Scientist: The target is RidA from Actinomycetota, a deaminase that clears reactive enamine intermediates. Its sequence, possibly just one domain, is: MSRESVDAPGCGHATPIPAASRIGPLLASSVVAPYDVGTREVPADAGEQVANVFRRAGLILAAADAGWADVLRITFFTTGPATRDAIDRVWTEHFPDPESRPARHTQLVTLPAGMEVQCEFLAVLPA

The starting binder, a 63-residue miniprotein, is: QNRSEDDAEAAELIIRLARSARRSGNPASFRFHLDAIYALLRAGKRFSEEEIRALVERFLEQQ

The predicted pose of the binder on its target:
């Protein structure tokens, strides 16, 4: 199987990385940043940043012909605890069935100025 | 005509996002993808709010 770069409208990076990379059924995103979709503007509100991370992840999934049910793991990178309630809220909206949720991990990190959250995800597509 | 090509690009995006919503296992996923469609098309500034709504309604009726 060859590796293919996934390009998602409105989800480009300033650096030479794709929105995601795929080999066969395995899809791995690059960093999913909290920009307003189609821009490089980071909103001040942490809840809006979380919403943006999920919006952009959804655009990447769609570009890869995948859906949220294909997501195996999401790792969040946060600057502090302020985003936790917002993540939990959007998380349960996307994954309401407690018997069918992705694996989740959150790491406390330093992020570019203005950003309070980023994520990356791994998905497995059907054969 | 630029408008025709723009409409075709928007239609493909809407259809792709609708397919992704159906692969998401959650009835609310359509709303999440709809929000993303509006944000992306608005940021492109090629469509008014009215035009985005009309395109979404048109192509959703075909799904």
């Amino acid at each position: 199987m060859s590796r293919e770069s996934v390009d998602a409208p409105g989800c480009g990076h300033a650096t030479p990385i794709p929105a995601a990379s795929r080999i066969g059924p395995l899809l791995a995103s690059s960093v999913v940043a909290p920009y307003d979709v189609g821009t490089r503007e980071v909103p001040a509100d942490a809840g809006e940043q979380v919403a943006n991370v999920f919006r952009r992840a959804g655009l990447i999934l769609a570009a890869a012909d995948a859906g949220w049910a294909d997501v195996l793991r999401i790792t969040f990178f946060t600057t502090g605890p302020a985003t936790r309630d917002a993540i939990d809220r959007v998380w349960t909206e996307h994954f309401p069935d407690p018997e069918s949720r992705p694996a989740r991990h959150t790491q406390l990190v330093t992020l570019p100025a203005g950003m309070e959250v980023q994520c990356e995800f791994l998905a497995v597509l059907p054969a | 005509q630029n408008r025709s090509e723009d409409d075709a690009e928007a239609a493909e995006l809407i259809i792709r996002l609708a397919r992704s919503a159906r692969r998401s296992g959650n009835p609310a996923s359509f709303r999440f993808h709809l929000d993303a469609i509006y944000a992306l098309l608005r940021a492109g500034k090629r469509f008014s709010e009215e035009e985005i709504r009309a395109l979404v309604e048109r192509f959703l009726e075909q799904q």

What is the site like?

Colleague: It combines target helix residues, including F54, R55, L59, A62, W68 and H94, with loop residues such as P9, V37, G38 and D65. All structures and effects here are computed, with each outcome reflecting how a predicted interface is rated rather than a measurement.

Scientist: Take R23M, in the binder's first helix. What does the arginine touch?

Colleague: The starting design has no reliable placement, so no partners can be assigned. The mutant scores below it and is also unplaced, leaving the cost of removing the charge unexplained.

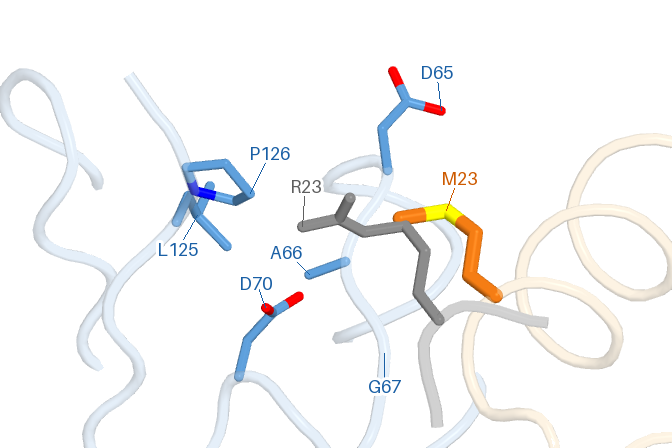
R23M near target D65, A66 and D70, with the old side chain gray, the new one orange and target residues blue. Each close-up shows one of several predicted models, with close polar atoms joined by dashes; only those that persist from model to model count as bonds in the text.

Scientist: What about S24R, next door?

Colleague: The serine's partners are equally unknown. Predicted affinity falls, and the long, positive side chain brings no definite binding mode.

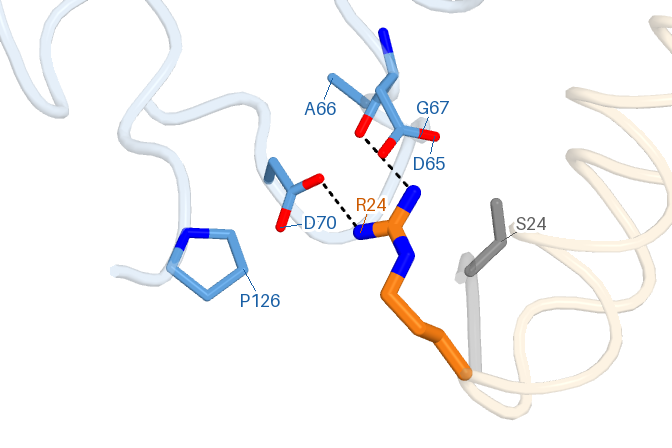
S24R near target D65, D70 and P126, with the old binder laid onto the new pose.

Scientist: And S20V, on the same helix?

Colleague: This serine has no assignable contacts either. The mutant scores below the start and remains unplaced. Valine suits helices poorly, though that is only a possible cause.

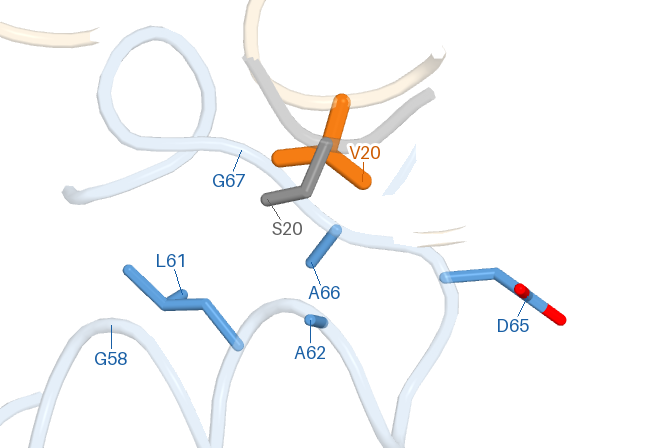
S20V near target L61, A62 and A66.

Scientist: In the second helix, what does G44E do?

Colleague: The glycine has no known partner. The edit is predicted to stabilize the complex, making this mutant the running best, now with a defined pose. E44 has no consistent target contact, so the benefit may be indirect: glutamate favors a helix more than glycine does.

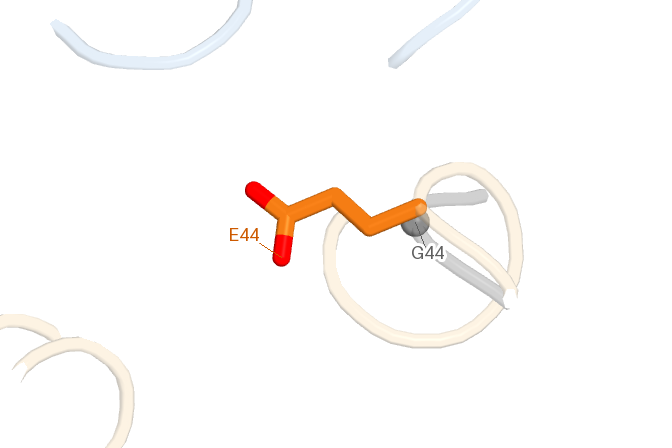
G44E, with no target residue close enough to draw.

Scientist: Suppose we add L17K, L40M and A43V.

Colleague: Binder L17 rests on target L59 and A62, L40 on P9 and V37, and A43 on G38. Predicted affinity falls sharply, and the pose becomes uncertain. A lysine charge on a nonpolar patch is a plausible cause, but the edits can't be separated.

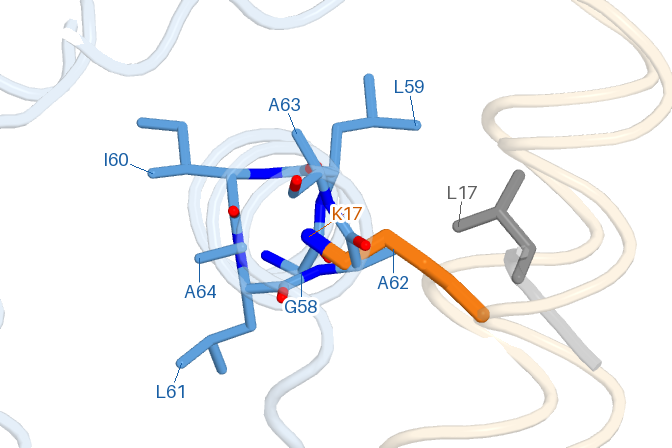
L17K near target L59 and A62, with the mutant laid onto the earlier pose.

Scientist: How about L17V with S20G and N26H?

Colleague: Besides those L17 contacts, binder S20 touches target A62 and hydrogen-bonds to the A66 backbone. N26, in a binder loop, lies against H94 and bonds to its backbone. The mutant scores far below the running best, with no dependable placement. Shorter side chains at 17 and 20 may leave gaps, and histidine may not reproduce the asparagine's bond.

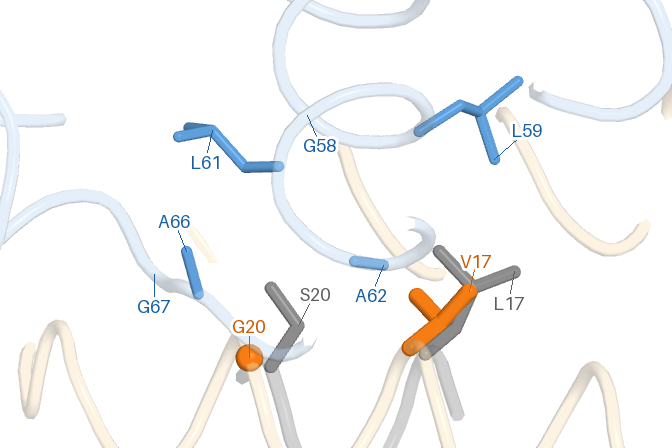
S20G and L17V near target L59, A62 and A66.

Scientist: What happens with R23L, N26T and F32M?

Colleague: Binder R23 forms a salt bridge with target D70, bonds to the D65 backbone and touches A66 and P126. N26 holds H94, while F32 nestles among A51, F54, R55, V90 and H94. The set is predicted to destabilize the complex greatly, and the pose dissolves. Leucine can't make arginine's polar bonds and methionine lacks the broad ring, so several losses may add up.

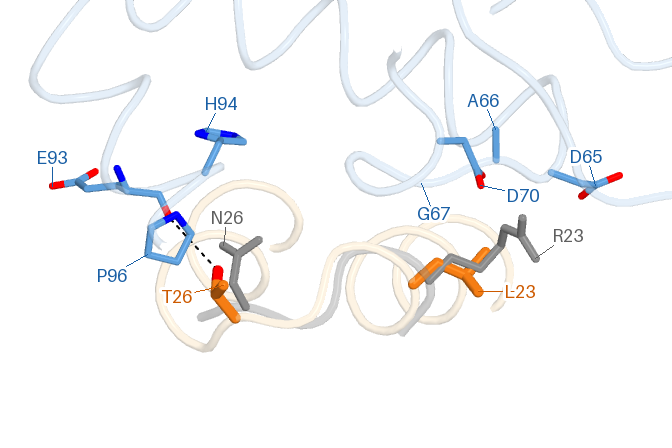
R23L and N26T near target D65, D70 and H94.

Scientist: And A10M with F59R?

Colleague: Neither A10, in the binder's first helix, nor F59, in its third, has a lasting target contact. Predicted affinity falls and the placement turns unreliable. Contacts don't explain this, though replacing phenylalanine with a charge could disturb the binder's own fold.

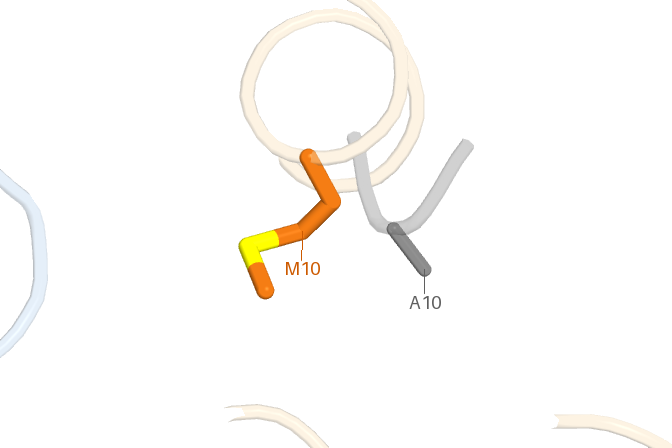
A10M, with no target residue close enough to draw.

Scientist: What of H33W and A43Y, both in the second helix?

Colleague: Binder H33 lies against target G58, and A43 against G38. This mutant scores far below the running best and has no clear pose. Glycines let a partner come very close, so larger rings may not fit.

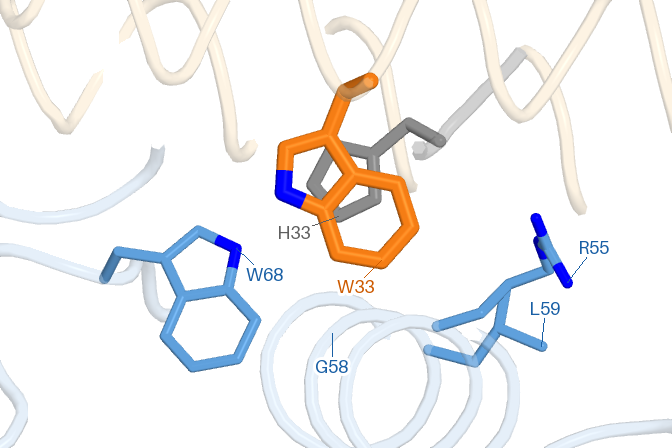
H33W near target R55, G58 and W68.

Scientist: Does I14A alone make a difference?

Colleague: I14, in the binder's first helix, doesn't consistently touch the target. Predicted affinity falls steeply, and the binder loses its placement. Perhaps isoleucine supports the packing between binder helices, since target contacts offer no explanation.

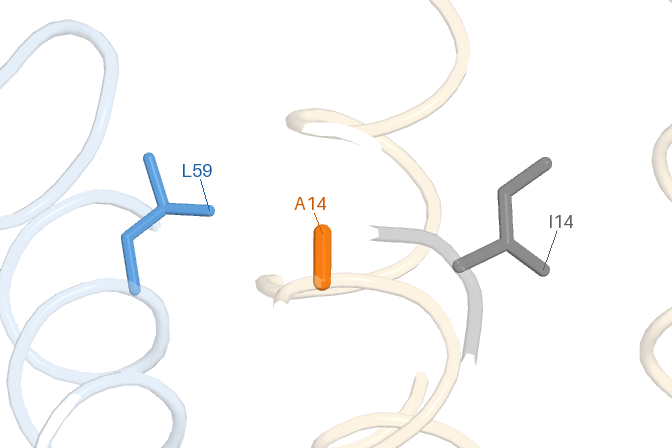
I14A near target L59, with the mutant laid onto the earlier pose.

Scientist: What if A10M is paired with D7Y?

Colleague: Both old residues are in the first helix, without regular target partners. The pair is predicted to stabilize the complex and joins G44E in the running best. Y7 lies on target G38 and bonds to its backbone, while M10 reaches P9, G10, G38 and L59. The pose shifts: binder E9 gains P9 and L13 gains P9 and L59, while L17 leaves L59 and S20 loses A62 and A66. New nonpolar packing probably outweighs those losses, though neither edit can take sole credit.

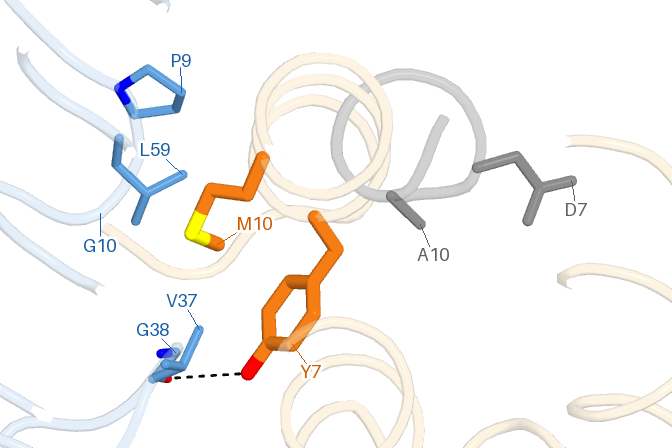
A10M and D7Y near target P9, G38 and L59, with the old binder laid onto the new pose.

Scientist: Then what does M10E do?

Colleague: It replaces the methionine spanning target P9, G10, G38 and L59. The mutant scores far below the running best, with no trustworthy pose. That patch probably offers nothing to compensate a buried negative charge.

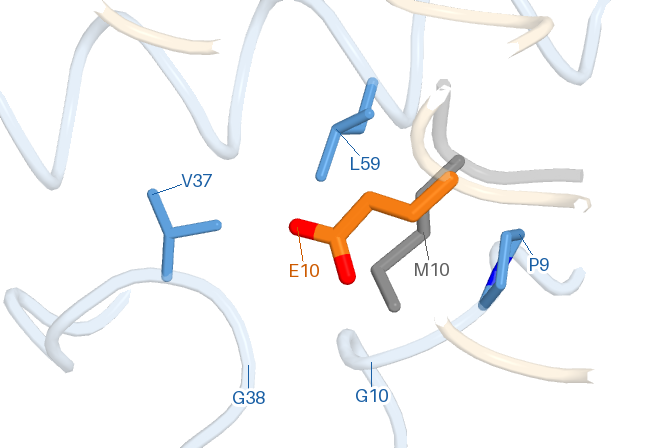
M10E near target P9, G10, G38 and L59.

Scientist: Consider E9I, L40F and A43H.

Colleague: Binder E9 touches target P9, L40 touches V37, and A43 only grazes V37 and T39. Predicted affinity falls a long way, and the placement is lost. Rings at 40 and 43 may crowd the target loop, although E9I could contribute.

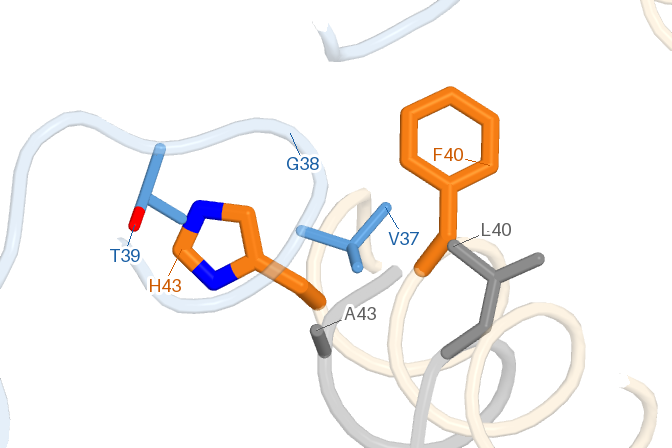
L40F and A43H near target V37, G38 and T39.

Scientist: And L17W by itself?

Colleague: The leucine now sits on target G58 and A62. Tryptophan is predicted to destabilize the complex severely, leaving no settled pose. Lysine and valine also appeared in low-scoring mutants, alongside other edits, so the spot seems to suit leucine's size and shape.

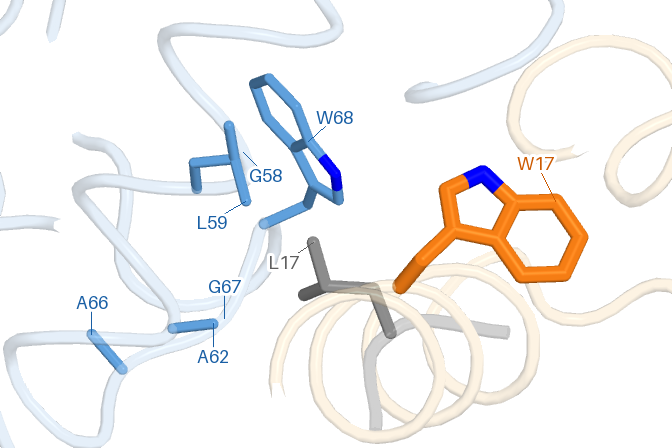
L17W near target G58, L59 and A62, with the mutant laid onto the earlier pose.

Scientist: How does H33E fare?

Colleague: In the current pose, binder H33 hydrogen-bonds to target W68. The mutant scores far below the running best and can't be placed reliably. Glutamate can accept hydrogen bonds too, so histidine's compact, largely neutral ring may be what matters. That would also fit the earlier mutant containing tryptophan.

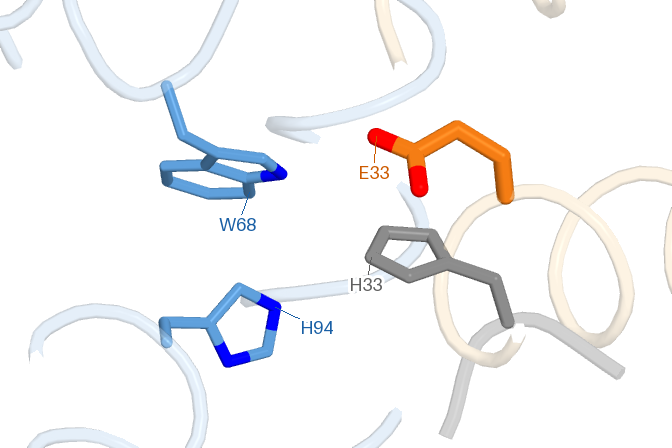
H33E near target W68 and H94.

Scientist: What about A36T, one helical turn along?

Colleague: The alanine rests against target R55. Predicted affinity rises greatly, and the edit enters the running best. Threonine keeps the packing and adds a hydrogen bond to R55, while binder H33 now also presses against W68. A small hydroxyl-bearing residue probably satisfies the arginine without crowding it.

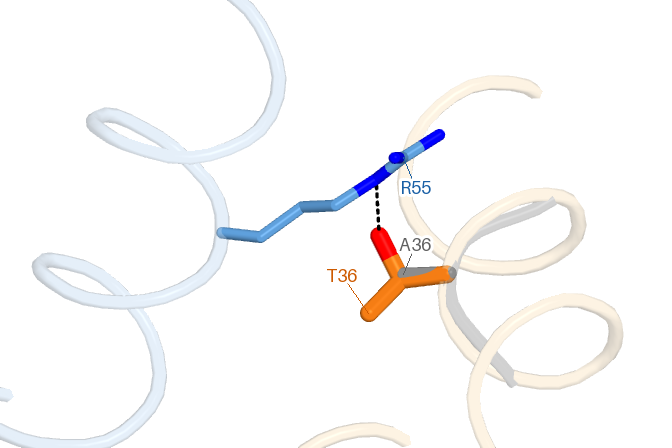
A36T beside target R55.

Scientist: Suppose D6L, E9G and S29L come together.

Colleague: Binder D6 brushes target P9, E9 lies against it, and S29 skims E93 and H94. The mutant scores above the running best and replaces it. L6 now rests on P9, G9 hardly reaches it, and L29 rests on H94, while binder N2 loses a hydrogen bond to the G38 backbone. Leucines covering those rings may explain the gain, but no edit is isolated.

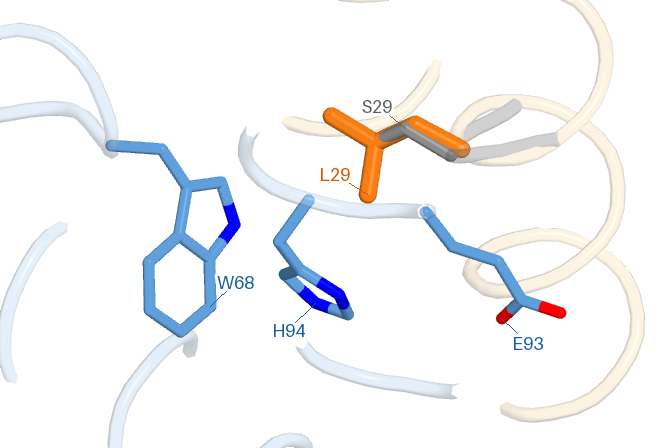
S29L near target W68, E93 and H94.

Scientist: And L40I with L60V?

Colleague: Binder L40 touches target V37, and L60, in the third helix, has no persistent target partner. The pair is predicted to stabilize the complex and is kept. I40 still touches V37, and V60 stays out of contact. Y7 loses its bond to G38 and M10 its contact with G10, so contacts don't account for the gain.

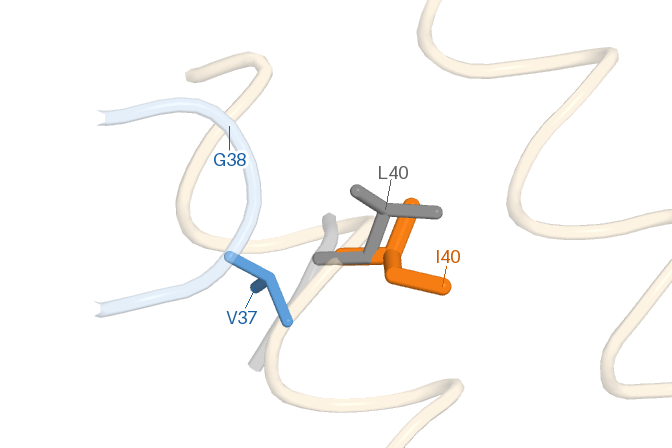
L40I near target V37 and G38.

Scientist: Which design comes out best overall?

Colleague: That one, carrying D6L, Y7 from D7Y, E9G, A10M, S29L, A36T, L40I, G44E and L60V. It scores far above the start and has a confidently predicted interface. Its sequence is: QNRSELYAGMAELIIRLARSARRSGNPALFRFHLDTIYAILRAEKRFSEEEIRALVERFVEQQ

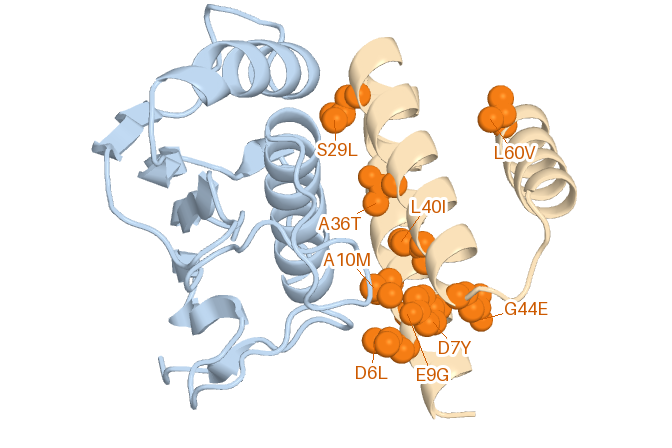
The whole final complex, with the target pale blue, the binder pale orange and side chains that differ from the start as orange spheres.

Scientist: So what does this target want from a binder?

Colleague: The predictions favor a largely nonpolar face on two helices. On the first, binder L6, Y7, M10, L13, I14 and L17 cover the target surface formed by P9, G38, G58, L59, A62 and A63. On the second, aromatic F32 sits among target A51, F54, R55, V90 and H94, with L29 on W68 and H94, and I40 on V37.

Polar groups are favored where they have partners: binder T36 with target R55, H33 with W68, R16 in a salt bridge with D65, and N26 with the E93 backbone. Glutamate is preferred to glycine at binder position 44, perhaps to steady the helix.

The predictions argue against negative charge at binder positions 10 and 33, tryptophan at 17 and trimming I14 to alanine. Less certainly, since those edits came in groups, they also disfavor rings at 40 and anything bulkier than alanine at 43.